Shaping a nanobody against a YkuS family protein

A negatively charged aspartate stands out in a loop of the target, a YkuS family protein from Syntrophomonadaceae, just ahead of a hydrophobic run of alanine, proline and valines. Every structure and binding effect described here is computed rather than measured, and may be mistaken.

Target sequence: MNKVVAVDDGLAPVKNFLTEQGCRIINIDAARNQKVDAVILSGMDRNFLGMSDIMIDAPVVSAEGMSPEEIWMAIKQVSRDLQ

Starting nanobody: QVQLVESGGGLVQAGGSLRLSCAVSGRTSNILLAGWFRQAPGKEREFVATIDFLGGRTLYADSVKGRFTISRDTAKNMVFLQMNSLKIEDTALYYCAVSLVGRISRLGQEEMYAYWGQGTQVTVSS

Here is the predicted structure of the unmutated complex.
């Protein structure tokens, strides 16, 4: 099963790259009632501890200062390390 | 790519206060969490406090709630731990740590934190 990744608003290059890697992209709001493999925050609107408010317990990465490639590598690493 | 240097430790009498600082340098733009851990002689390192670096929300170990306050200055990339009403059992080597990745169910676990300082000693005397 390909990874399901919740991605914050305004990260089109990240979303495009992850789609090319075979990921299914959903909005963070849509992840509230779904199991996701990772969450990508833009750093603009939502903080990490706020994820508990919408009941998401998945690995979280901030996109700030990272290329889409770096984010993909981080997602793969957290899938191994923080399961 | 991230370096942390703790300071502010020392000897203090029980009931006293001390403020620890952590200078964070290097590639800091994607820091998710900053926290403090401590290790007393003969014990495992334990969680003290963490702060969501962007959002400012905090989480504390039960043993320090109401006495310790974690804070940060995002413009200066500094993390602080204000320790009040210190007890002898607070004696430990205190480490600053940061994480670029996090998971709610693992907030107090060392493996979430990728970068660590060398520690600053806090000794509380009677």
């Amino acid at each position: 099963m390909n990874k399901v990744v919740a991605v914050d608003d305004g990260l089109a290059p990240v979303k495009n790259f992850l789609t090319e890697q075979g990921c299914r992209i959903i909005n963070i709001d849509a992840a509230r009632n779904q199991k996701v493999d990772a969450v990508i925050l833009s750093g603009m609107d939502r903080n990490f501890l706020g994820m508990s408010d919408i009941m998401i317990d998945a690995p979280v990465v901030s996109a700030e200062g990272m290329s889409p490639e770096e984010i993909w590598m981080a997602i793969k690493q957290v899938s191994r390390d923080l399961q | 790519q991230v370096q942390l240097v703790e300071s502010g430790g020392g000897l203090v009498q029980a009931g006293g206060s001390l403020r620890l600082s952590c200078a964070v340098s290097g590639r800091t733009s994607n820091i998710l969490l900053a926290g403090w851990f401590r290790q007393a002689p003969g014990k495992e390192r334990e969680f003290v406090a963490t702060i969501d670096f962007l959002g400012g929300r905090t989480l504390y170990a039960d043993s320090v709630k109401g006495r310790f306050t974690i804070s940060r200055d995002t413009a200066k990339n500094m993390v602080f731990l204000q320790m009040n009403s210190l007890k002898i059992e607070d004696t430990a080597l205190y480490y600053c740590a940061v994480s670029l990745v996090g998971r709610i169910s693992r907030l107090g676990q060392e493996e979430m934190y990728a970068y660590w300082g060398q520690g600053t000693q806090v000794t509380v005397s009677s």

Residues are numbered sequentially along each chain, not by an antibody scheme, and the nanobody's binding loops are CDR1, CDR2 and CDR3. Each variant is made from and compared with the incumbent, the best design so far, which at first is the starting nanobody.

Ser105, in the binder's CDR3, hydrogen bonds to target Asp57 through both side chain and backbone. If the binder carried Ser105Gly, would its predicted binding get stronger?

Result: No, it is predicted to weaken greatly. The variant has no reliable pose, so its contacts are unknown. Glycine lacks the hydroxyl and adds flexibility, either of which might loosen the loop's hold on the aspartate.

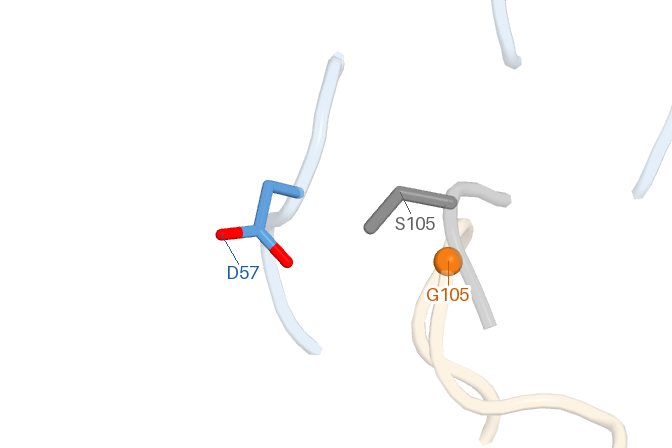
Ser105Gly beside target Asp57, with the old side chain gray, the new one orange and the target's residues blue. Only one of the repeated predictions is pictured each time, with dashes for its possible hydrogen bonds; a bond that most other predictions lack is treated as absent in the text.

Binder Ser29, in CDR1, only grazes target Glu64 and Gly65. Which direction does the computed affinity move with Ser29Ala?

Result: Nowhere; the prediction stays about level. Alanine still grazes Glu64, and binder Leu32 gains a contact with target Ser62. The hydroxyl appears to contribute little, and the incumbent stands.

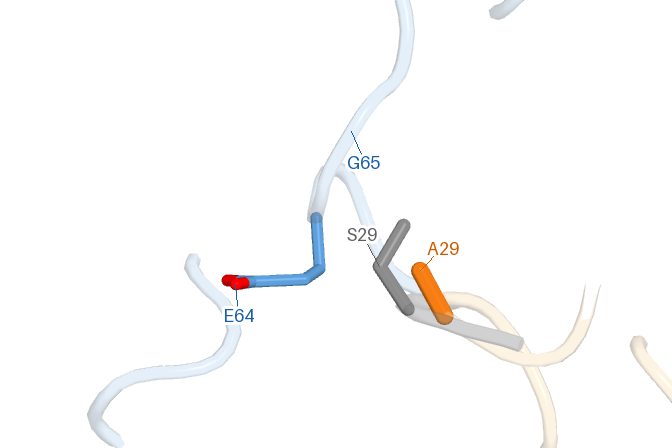
Ser29Ala near target Glu64 and Gly65.

Binder Gly102, in CDR3, shares a backbone hydrogen bond with Val60 in a target strand. Does Gly102Leu improve or worsen modelled binding?

Result: It improves modelled binding, and this variant becomes the incumbent. The backbone bond survives while the pose shifts. Binder Asn30 gains hydrogen bonds to the backbone of target Ser62 and Glu64, and binder Leu32 meets target Met44. Binder Leu32 and Leu33 leave target Phe48, and binder Asp52 leaves target Asn47. The new leucine shows no packing of its own, so the benefit may come from this repositioning.

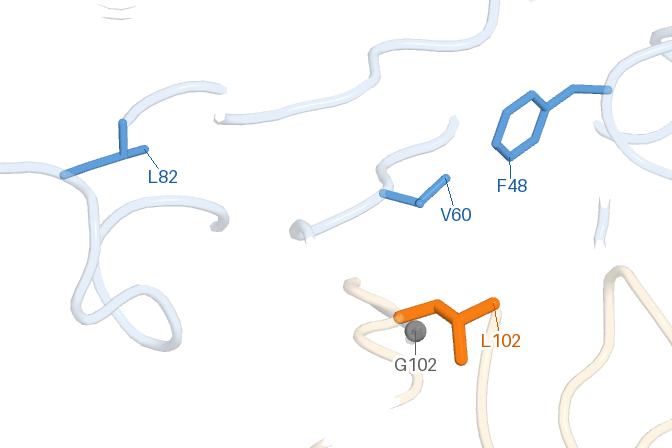
Gly102Leu with target Phe48, Val60 and Leu82.

Besides its new hydrogen bonds, binder Asn30 in CDR1 rests against target Met66. Would Asn30Phe make the expected binding stronger?

Result: No, it is expected to be far weaker. Phenylalanine merely brushes target Ser62, Glu64 and Gly65, and binder Leu54 loses target Met44. The ring cannot reproduce the amide's hydrogen bonds, which probably explains the loss.

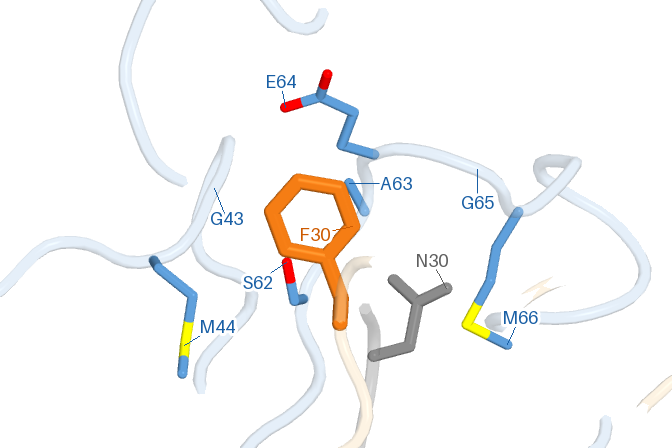
Asn30Phe beside target Met44 and the stretch from Ser62 to Met66.

Binder Leu100, in CDR3, lightly touches target Val60 and Val61. Which way does Leu100Ile move the predicted affinity?

Result: The predicted affinity hardly moves. Isoleucine settles against Ala74 in a target helix, but that contact seems too minor to matter, and leucine stays.

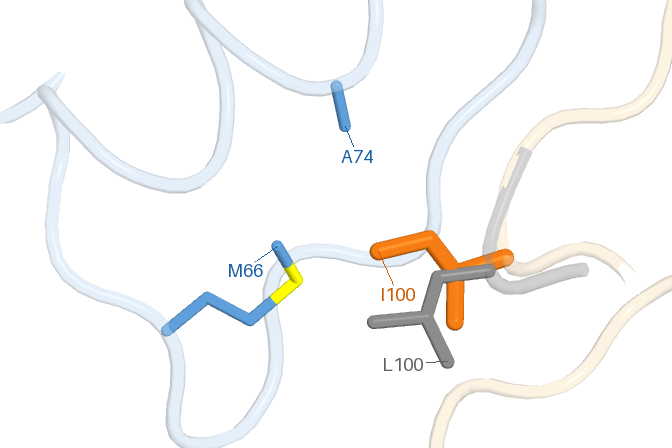
Leu100Ile with target Met66 and Ala74.

Binder Asn30 still bonds to the backbone of target Ser62 and Glu64. Can you tell whether Asn30Asp improves or worsens computed binding?

Result: It worsens computed binding greatly, leaving no dependable pose. Aspartate has nearly the same shape as asparagine but cannot donate side-chain hydrogen bonds, and its charge may repel target Glu64. Size alone is apparently not enough here.

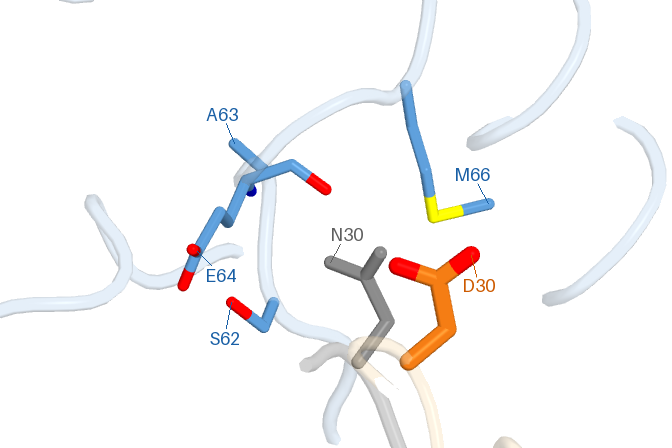
Asn30Asp with target Ser62, Ala63, Glu64 and Met66.

Binder Ile104, in CDR3, lies against the target in the starting design but has no lasting contact in the incumbent. If the binder carried Ile104Leu, would modelled binding strengthen?

Result: No, modelled binding stays about the same. Leucine just reaches target Ile56. A swap between similar side chains probably matters little at the fringe of the interface.

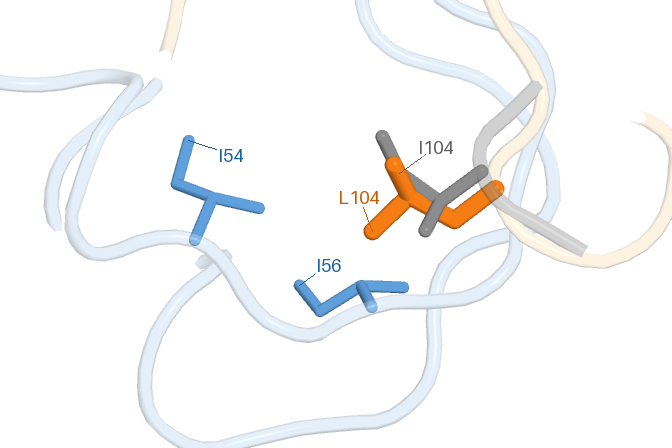
Ile104Leu near target Ile54 and Ile56.

Binder Leu100 still makes only glancing contact with target Val60 and Val61. Where does the expected affinity go with Leu100Phe?

Result: It is expected to stay put. The ring leans on target Met66, yet does no better than leucine. This position seems to accept several hydrophobic shapes without preferring one.

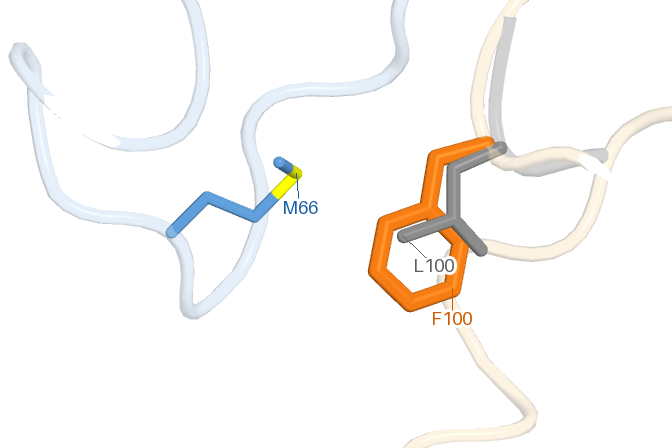
Leu100Phe beside target Met66.

Binder Leu54, in CDR2, nestles against target Leu41 and Met44. Does Leu54Tyr help or harm predicted binding?

Result: It harms predicted binding. Tyrosine lies against target Arg46 instead and hydrogen bonds to it, while binder Leu32 loses target Met44. The new polar contact apparently fails to repay the lost hydrophobic packing.

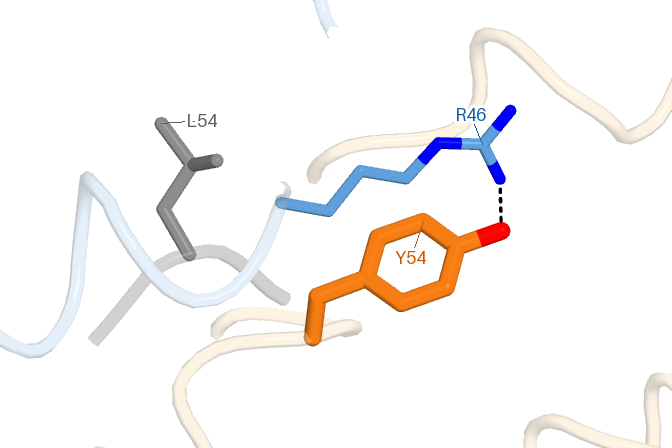
Leu54Tyr near target Arg46, with the old binder laid onto the new pose.

Binder Ser29 now skims target Met44. Would Ser29Asp strengthen computed binding?

Result: No, computed binding is about unchanged. The aspartate sits near target Glu64, another negative charge, with no evident penalty, perhaps because water screens the pair. Serine is retained.

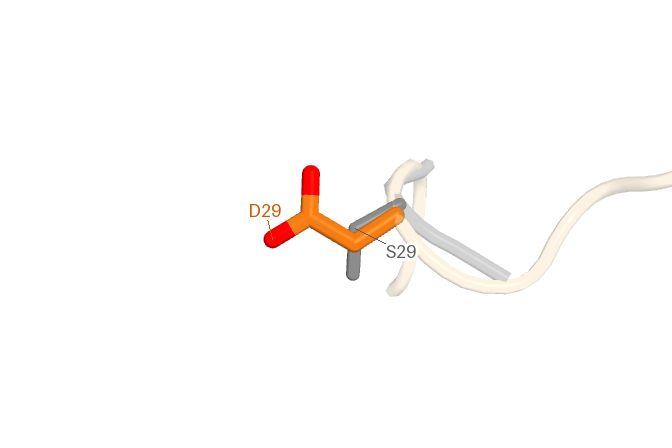
Ser29Asp, with no target residue close enough to be drawn.

Binder Val101, in CDR3, sits among target Pro59, Val61, Ala74 and Val78. Which direction does the modelled affinity move with Val101Tyr?

Result: Downward, in the model. Tyrosine hydrogen bonds to target Asp81 but keeps only Val78 of the earlier partners. It is probably too large for the hydrophobic patch between strand and helix that valine fits.

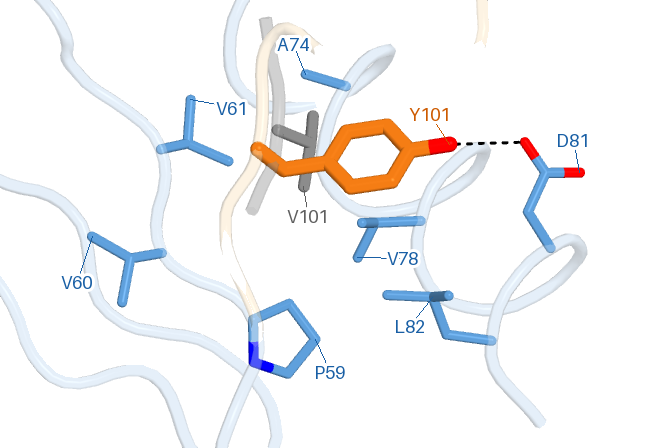
Val101Tyr with target Pro59, Val61, Ala74, Val78 and Asp81.

Binder Arg103, in CDR3, forms a salt bridge with target Asp57, bonds to its backbone and lies along target Ala58 and Pro59. Does Arg103Trp improve or worsen predicted binding?

Result: It improves predicted binding greatly, giving a new incumbent. Tryptophan hydrogen bonds to Asp57, keeps Ala58 and Pro59, and reaches Val78 and Ser79 on the target helix, although binder Val101 loses target Val61. The broad ring likely succeeds by bridging loop and helix while still offering a hydrogen bond donor.

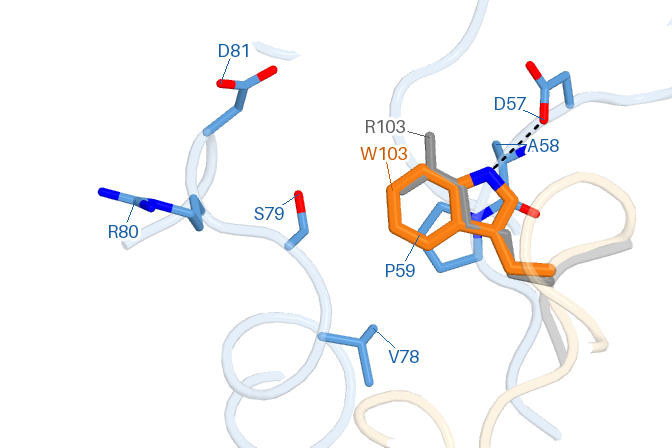
Arg103Trp with target Asp57, Ala58, Pro59, Val78 and Ser79.

In this incumbent, binder Asn30 bonds to the target backbone, binder Leu54 covers target Leu41, Met44 and Phe48, and binder Trp103 spans loop and helix. If the binder carried Asn30Val, Leu54Trp and Trp103Gln together, would its expected binding get stronger?

Result: No, it is expected to weaken sharply. Valine keeps target Met66 but loses the hydrogen bonds, the new tryptophan turns to target Arg46, and glutamine holds target Asp57, Ala58 and Pro59 but misses the helix. The pose shifts: binder Leu32 loses target Met44 and Val60, while binder Val101 regains target Val61 and binder Arg106 bonds to the backbone of target Val78. Any of the three replacements could contribute to the decline.

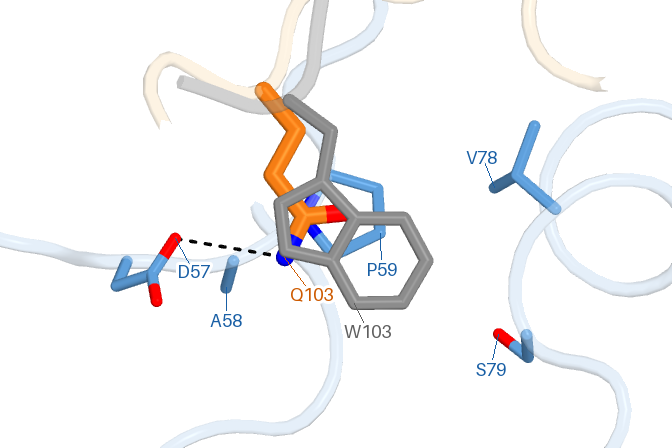
Trp103Gln, one of three replacements, with target Asp57, Pro59 and Val78.

Binder Leu32, in CDR1, contacts target Met44, Val60 and Val61. Binder Ile104 grazes target Met55 and Ile56, and binder Ser105 bonds to target Asp57. Which way does computed affinity move with Leu32Ile, Ile104Lys and Ser105Asn combined?

Result: Computed affinity holds about steady, and none is carried forward. Isoleucine keeps only Met44, lysine skims target Asp53 through Ile56, and asparagine both bonds to and rests on Asp57. Keeping that bond may be why the set is tolerated, though opposing effects could be cancelling.

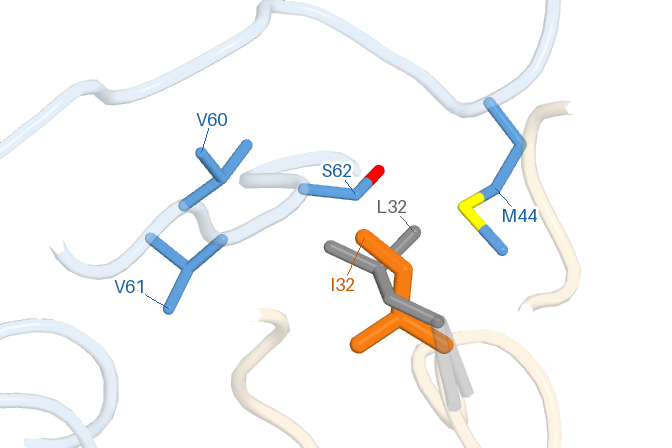
Leu32Ile, one of three replacements, with target Met44, Val60, Val61 and Ser62.

Binder Phe53, in CDR2, scarcely reaches target Met44. Is Phe53Leu better or worse for modelled binding?

Result: Neither; it looks neutral in the model. Leucine makes the same faint contact, suggesting that the aromatic ring does little at this interface.

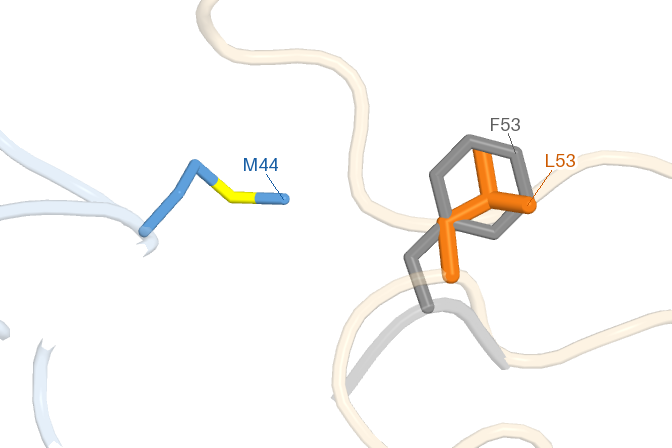
Phe53Leu near target Met44.

Binder Asn30 continues to touch target Met66 and bond to the backbone of target Ser62 and Glu64. Would Asn30Gln make predicted binding stronger?

Result: No, predicted binding stays about the same, and asparagine remains. Glutamine keeps Met66 and bonds to the backbone of target Gly65 instead. Binder Val101 regains target Val61, while binder Leu32 loses target Val60. Set beside phenylalanine and aspartate, this suggests that the position needs an amide able to donate to the target backbone.

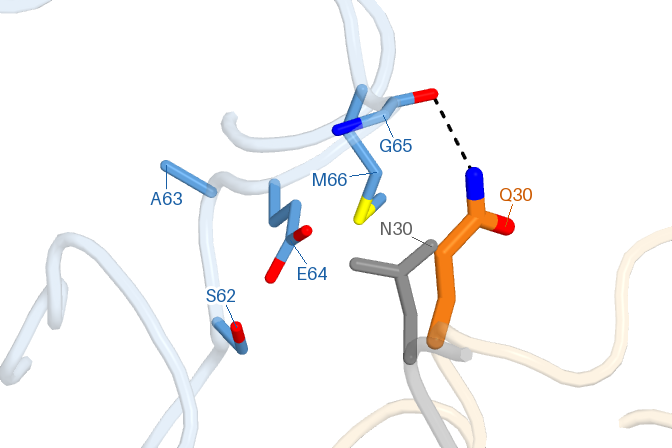
Asn30Gln along the target stretch from Ser62 to Met66.

Binder Leu32 lies against target Met44, Val60 and Val61. Binder Arg57, in CDR2, now only brushes target Ser52, and binder Gly108, in CDR3, has no consistent target contact. Where does the expected affinity go with Leu32Ile, Arg57Leu and Gly108Ala together?

Result: Upward, as computed, and all three enter the incumbent. Isoleucine contacts Met44 and Val60, while the other two new residues have no stable target partner. These contacts do not explain the gain, and no variant tests any of the three alone.

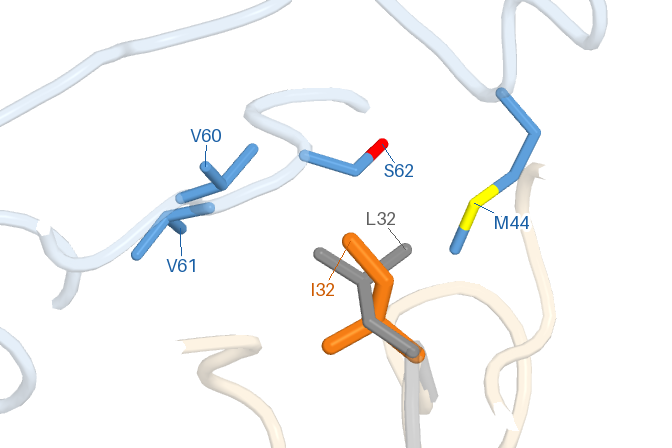
Leu32Ile, as part of this combination, beside target Met44, Val60, Val61 and Ser62.

Binder Trp103 bonds to target Asp57 and presses against it and target Ala58, Pro59, Val78 and Ser79. Can you tell whether Trp103Arg improves or worsens predicted binding?

Result: It worsens predicted binding by a wide margin, so tryptophan stays. Arginine restores the salt bridge and keeps Ala58 and Pro59 but loses the helix. This reversal supports the inference that broad packing is worth more here than charge pairing.

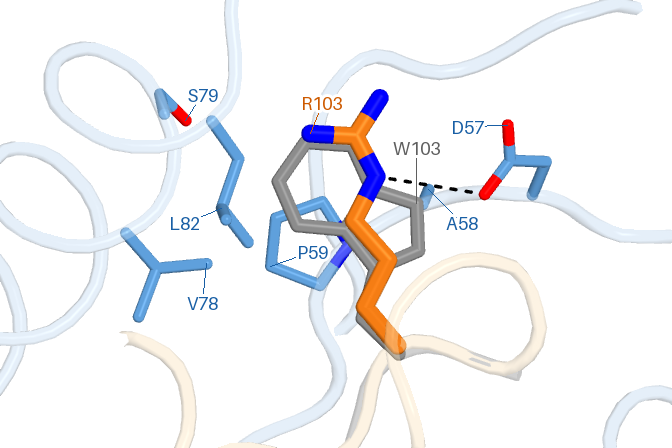
Trp103Arg with target Asp57, Ala58, Pro59, Val78 and Ser79.

The best design overall carries Leu32Ile, Arg57Leu, Gly102Leu, Arg103Trp and Gly108Ala. It is predicted to bind far better than the starting nanobody, and its interface is modelled with confidence.

Final sequence: QVQLVESGGGLVQAGGSLRLSCAVSGRTSNIILAGWFRQAPGKEREFVATIDFLGGLTLYADSVKGRFTISRDTAKNMVFLQMNSLKIEDTALYYCAVSLVLWISRLAQEEMYAYWGQGTQVTVSS

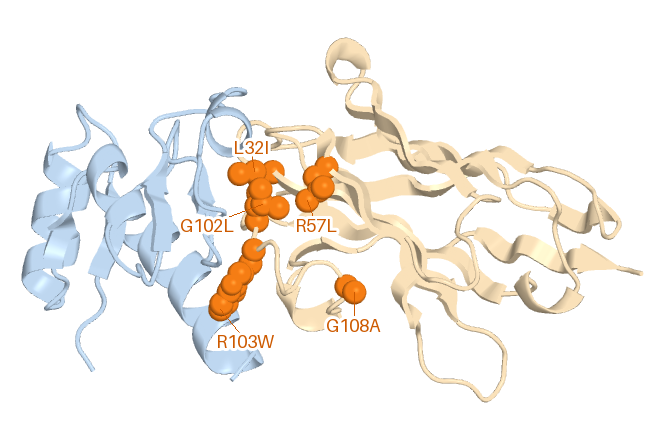
The final complex, with the target pale blue, the binder pale orange and the side chains that differ from the start as orange spheres.

The predictions favor a binder whose CDR3 holds the target's loop, strand and helix together. That means a compact valine at binder position 101 against target Pro59, Val61, Ala74 and Val78, and leucine rather than glycine at 102, with its backbone bonded to target Val60. It also means tryptophan at binder position 103, reaching from target Asp57 to the helix, and a side chain at 105, such as serine, that can hydrogen bond to that aspartate.

In the binder's other loops, they favor an amide at position 30 for the target backbone near Glu64, and aliphatic side chains at 32 and 54 around target Met44. Binder Arg27 keeps its salt bridge to target Glu70, though no variant tests it. Binder positions 29, 53, 100 and 104 appear indifferent to the replacements tried. The predictions argue against glycine at 105, phenylalanine or aspartate at 30, arginine at 103, and tyrosine at 54 or 101, where a new hydrogen bond comes at the cost of hydrophobic packing.